Researcher: The target is human CHCHD7: MPSVTQRLRDPDINPCLSESDASTRCLDENNYDRERCSTYFLRYKNCRRFWNSIVMQRRKNGVKPFMPTAAERDEILRAVGNMPY

The starting antibody Fv, numbered sequentially along each chain, is: VH: EVQLVESGAEVKKPGSSVKVSCKASGGTFEDYAISWVRQAPGQGPEWMGGIIPIFGTAKYAPKFQGRVTITADDFAGTVYMELSSLRSEDTAMYYCAREDWSKWYYMDVWGKGTTVTVSS VL: QSVLTQPPSVSAAPGQKVTISCSGSSSNIGNHYVSWYQQLPGTAPKLLIYDNNKRPSGIPDRFSGSKSGTSATLGITGLQTGDEANYYCGTWDRSLSAGVVFGGGTKLTVL

How does it sit?

Modeller: Structures and outcomes alike are computed here, not measured in an assay. Heavy CDR3 surrounds target Arg34 and lays Trp101 against target Phe41, Tyr44 and Lys45. In heavy CDR2, Phe55 rests on the target's helices, while Thr57 and Lys59 join light Trp92 around target loop residue Tyr32.

Researcher: What does heavy Glu30→Ser do?

Modeller: Predicted affinity is essentially unchanged. Neither side chain at this CDR1 position steadily touches the target, and the start remains the working design.

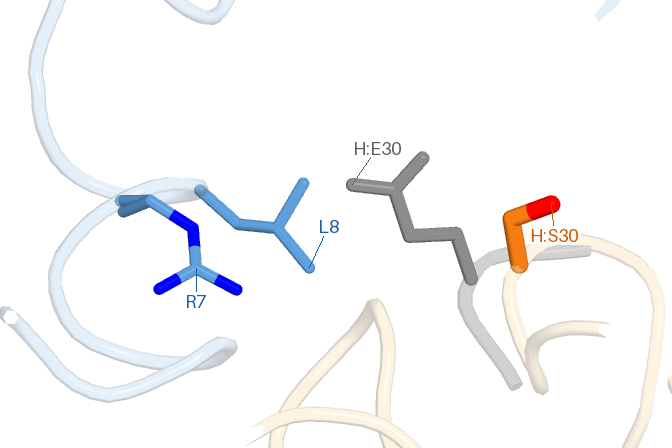
Heavy Glu30→Ser with target Arg7 and Leu8, showing the old side chain in gray, the new in orange and target residues in blue. Only one of the repeated predictions is pictured each time, with dashes for its possible hydrogen bonds; the text counts only contacts that most of the models share.

Researcher: And heavy Ala58→Tyr?

Modeller: It is predicted to be tolerated, without benefit, and is not kept. This CDR2 residue hydrogen-bonds to target Tyr32 through its backbone, which either amino acid supplies.

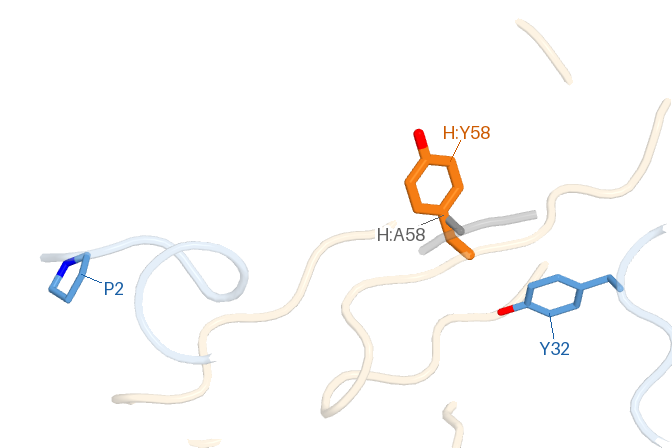
Heavy Ala58→Tyr with target Pro2 and Tyr32.

Researcher: What about heavy Pro62→Gln + heavy Glu99→Asp?

Modeller: The pair is predicted to improve binding and enters the working design. Framework position 62 makes no steady contact either way, and Asp99 keeps the salt bridge to target Arg34. The shorter acid may fit better, but the contacts don't explain the gain or assign it to either edit.

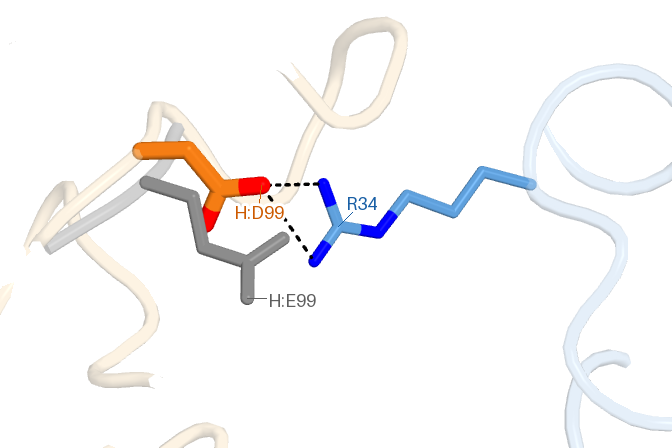
Heavy Glu99→Asp with target Arg34.

Researcher: On that background, heavy Glu30→Ser + heavy Thr57→Lys?

Modeller: The variant is computed to be neutral, so neither edit stays. In the working design, Glu30 now forms a salt bridge with target Arg48, which serine loses. Lys57 trades a hydrogen bond to target Tyr32 for a salt bridge to Asp28, lying against Thr24 and Tyr32. Gains and losses may cancel.

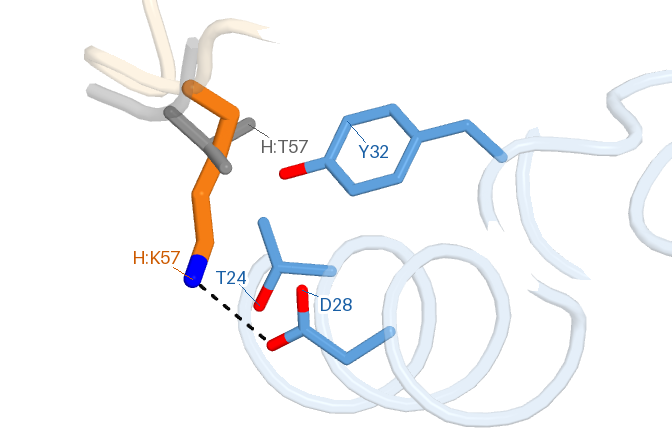
Heavy Thr57→Lys with target Thr24, Asp28 and Tyr32.

Researcher: How does heavy Trp104→Lys + light Ser95→Gln fare?

Modeller: Predicted affinity is slightly lower, and both are dropped. Like tryptophan, Lys104 rests against target Glu35, gaining no salt bridge despite its charge. Gln95, in light CDR3, loses a glancing contact with target Asn31. Heavy Trp101 also loses its backbone hydrogen bond to target Arg34, and heavy Ile54 and Phe55 leave target Tyr44, which may explain the dip.

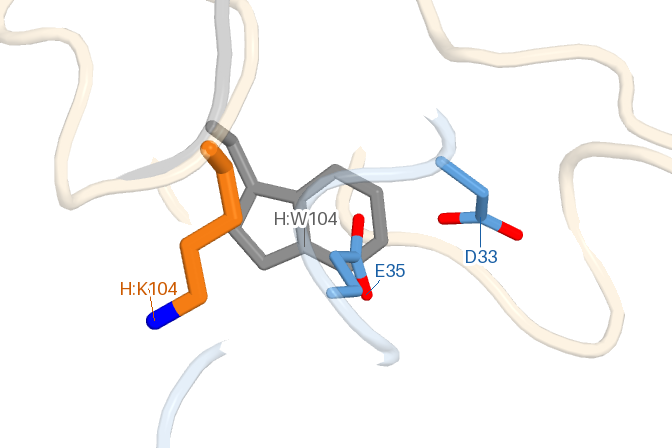
Heavy Trp104→Lys with target Asp33 and Glu35.

Researcher: And heavy Glu30→Ser + light Ser97→Tyr?

Modeller: This is predicted to impair binding and is set aside. The bridge to target Arg48 goes, heavy Phe55 loses contact with target Tyr44, and light CDR3 position 97 finds no steady partner either way. New hydrogen bonds from heavy Asp74 to target Ser3 and Thr5 apparently don't compensate.

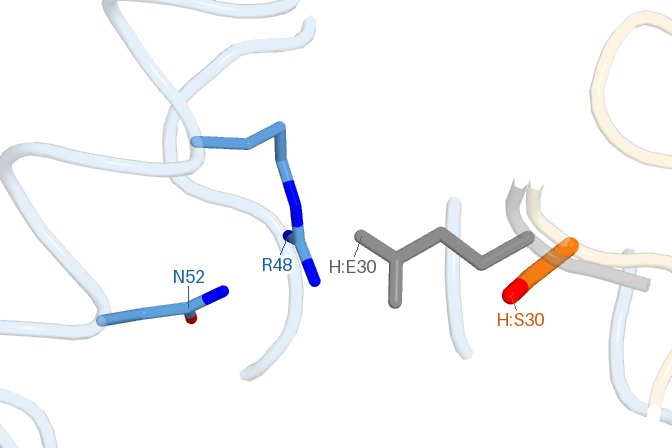
Heavy Glu30→Ser with target Arg48 and Asn52.

Researcher: What about heavy Glu30→Ser + heavy Gly50→Met + light Gly90→Gln?

Modeller: Together they are computed to be slightly favorable, and all carry forward. The bridge to target Arg48 is lost again, but Met50 in heavy CDR2 reaches target Tyr32, where glycine offers no side chain. Position 90 in light CDR3 has no steady contact before or after. Nonpolar packing against the ring plausibly helps, though methionine's effect isn't isolated.

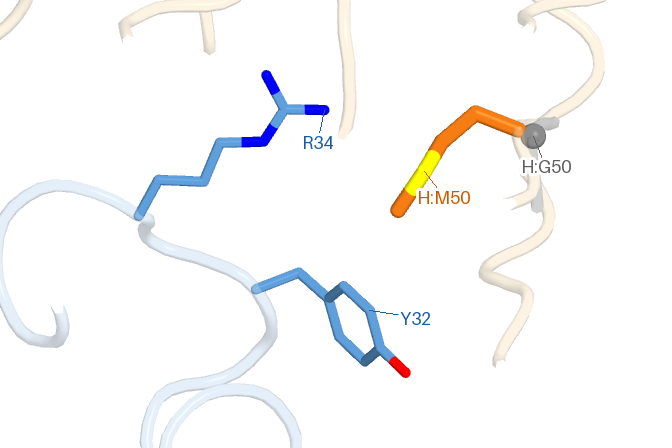
Heavy Gly50→Met with target Tyr32 and Arg34.

Researcher: How about heavy Phe55→Asn + heavy Tyr105→Glu?

Modeller: That is predicted to destabilize the complex greatly, and is discarded. In the working design, Phe55 covers target Ser20, Ser23 and Tyr44, while Tyr105 lies against target Arg34 and hydrogen-bonds to it and to the Tyr32 backbone. The variant cannot be placed reliably, so its contacts are unknown. Replacing both rings with smaller polar groups probably removes important packing.

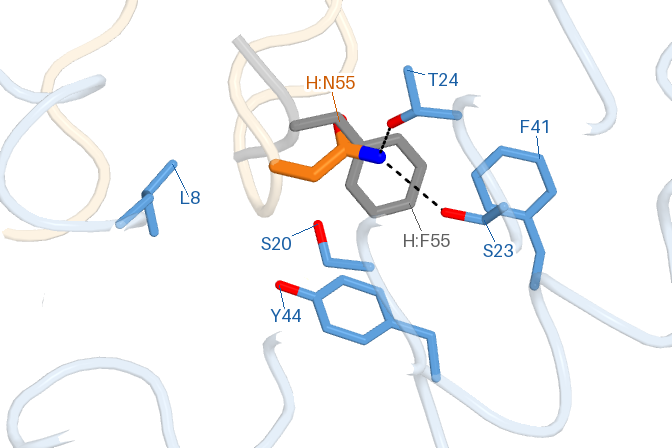
Heavy Phe55→Asn with target Leu8, Ser20, Ser23, Thr24, Phe41 and Tyr44.

Researcher: And heavy Ser35→Asn + heavy Thr57→Lys + heavy Gln62→Pro + light Ser97→Tyr?

Modeller: Predicted affinity hardly moves, so the working design stands. Lys57 again bridges to target Asp28 while giving up the Tyr32 hydrogen bond. The other edited positions make no lasting contact. Salt bridges also appear from heavy Asp31 to target Arg48 and from light Arg94 to target Asp33, without net benefit.

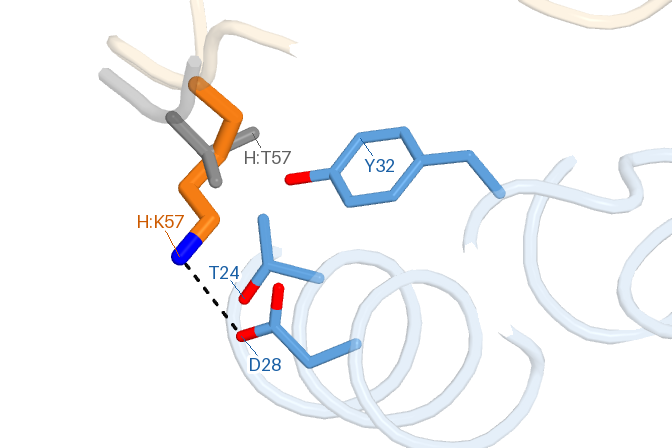
Heavy Thr57→Lys with target Thr24, Asp28 and Tyr32.

Researcher: What of heavy Thr57→Lys + light Asn31→Ser + light Gln90→Gly?

Modeller: It is predicted to be tolerated but no better, and isn't adopted. Lys57 makes the same trade, Ser31 in light CDR1 only grazes target Glu35, and removing the side chain at 90 costs no steady contact.

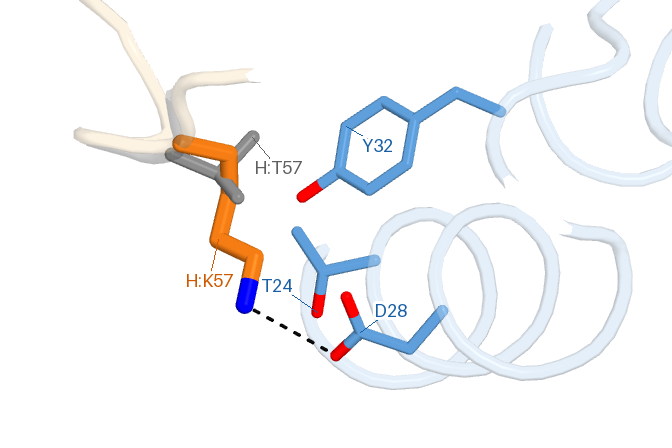
Heavy Thr57→Lys with target Thr24, Asp28 and Tyr32.

Researcher: And heavy Thr57→Lys + heavy Trp104→Phe + light His32→Asn + light Ser35→Asn?

Modeller: The combination is computed to be neutral, and nothing carries forward. Lys57 reaches target Asp28, but the smaller Phe104 leaves target Glu35 and merely brushes Arg34. In light CDR1, position 32 shifts its faint contact from target Asp33 to Glu35, while position 35 remains unengaged. Light Arg94 gains salt bridges to both those acids.

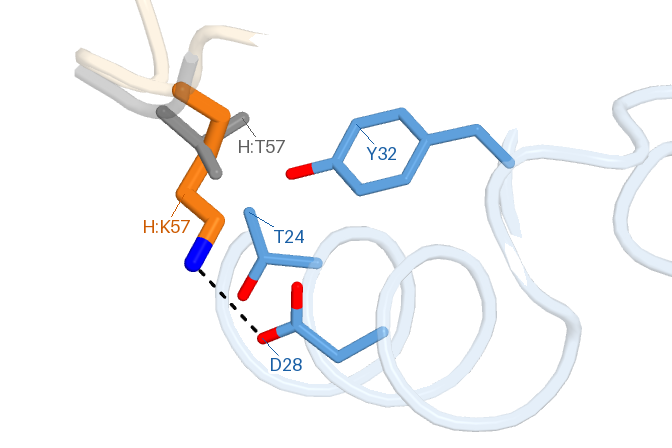
Heavy Thr57→Lys with target Thr24, Asp28 and Tyr32.

Researcher: What about heavy Thr57→Lys + heavy Met107→Phe + light His32→Asn?

Modeller: Predicted affinity is higher, and this becomes the working design. Lys57 bridges to target Asp28, light Asn32 loses histidine's faint touch on target Asp33, and heavy CDR3 position 107 has no steady contact either way. Elsewhere, heavy framework Asp73 meets target Val4 and pairs with Arg7, and the light Ser95 backbone replaces heavy Lys59 in bonding to target Asn31. Since Lys57 and Asn32 also occur together in a neutral variant, Phe107 may help by shaping its loop, but no variant isolates it.

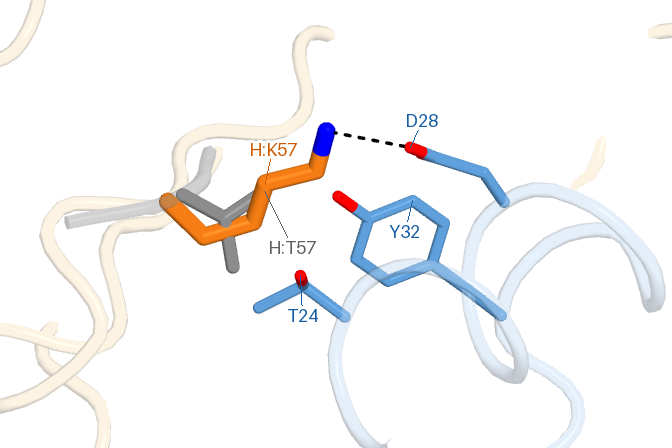
Heavy Thr57→Lys with target Thr24, Asp28 and Tyr32.

Researcher: How does heavy Trp104→Tyr fare?

Modeller: Predicted binding is about the same, so tryptophan stays. Tyrosine also rests against target Glu35, suggesting either ring can cover that surface.

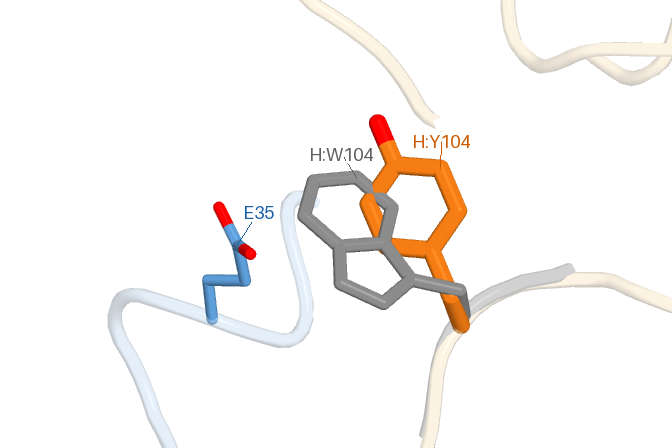
Heavy Trp104→Tyr with target Glu35.

Researcher: And heavy Tyr105→Gln?

Modeller: It is predicted to be tolerated, without gain, so tyrosine remains. Glutamine still lies against target Arg34 but loses the hydrogen bonds to it and to Tyr32, which therefore seem dispensable here. The earlier large loss may instead reflect removing heavy Phe55, placing an acid at 105, or both.

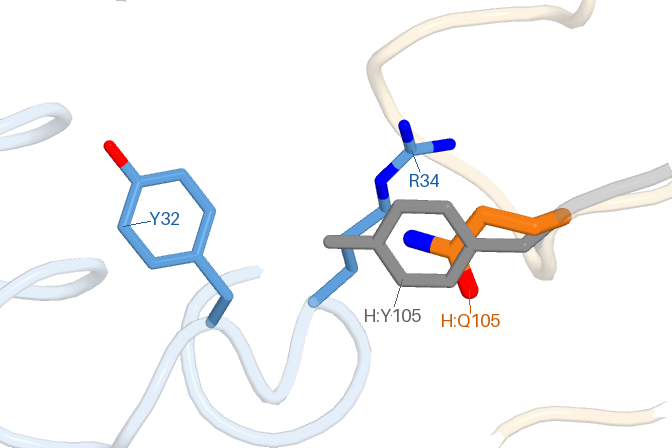
Heavy Tyr105→Gln with target Tyr32 and Arg34.

Researcher: Which design is best overall?

Modeller: The one carrying heavy Ser30, Met50, Lys57, Gln62, Asp99 and Phe107, with light Asn32 and Gln90. Its predicted affinity is far higher than the start's, and its interface is modelled confidently.

Its sequence is: VH: EVQLVESGAEVKKPGSSVKVSCKASGGTFSDYAISWVRQAPGQGPEWMGMIIPIFGKAKYAQKFQGRVTITADDFAGTVYMELSSLRSEDTAMYYCARDDWSKWYYFDVWGKGTTVTVSS VL: QSVLTQPPSVSAAPGQKVTISCSGSSSNIGNNYVSWYQQLPGTAPKLLIYDNNKRPSGIPDRFSGSKSGTSATLGITGLQTGDEANYYCQTWDRSLSAGVVFGGGTKLTVL

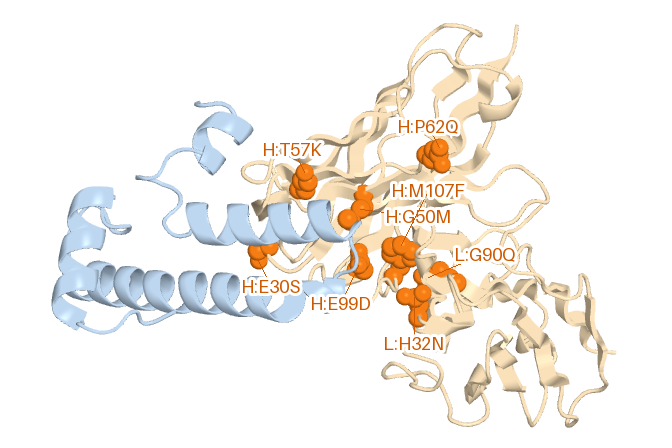
The whole final complex, with the target pale blue, the binder pale orange and side chains that differ from the start as orange spheres.

Researcher: What does this target want from a binder?

Modeller: The predictions favor enclosing target Arg34 with an acid at heavy 99, backbone hydrogen bonds from heavy CDR3, and an uncharged tyrosine or glutamine at heavy 105. Around target Tyr32 they favor packing from heavy Met50, Lys57 and Lys59 and light Trp92. The target's helices take aromatic rings at heavy 55 and 101, and its Glu35 accepts tryptophan or tyrosine at heavy 104.

They argue against replacing the heavy 55 and 105 rings together with small polar or acidic groups. They also caution against trusting a new salt bridge alone, since the one to target Asp28 repeatedly appears without higher predicted affinity.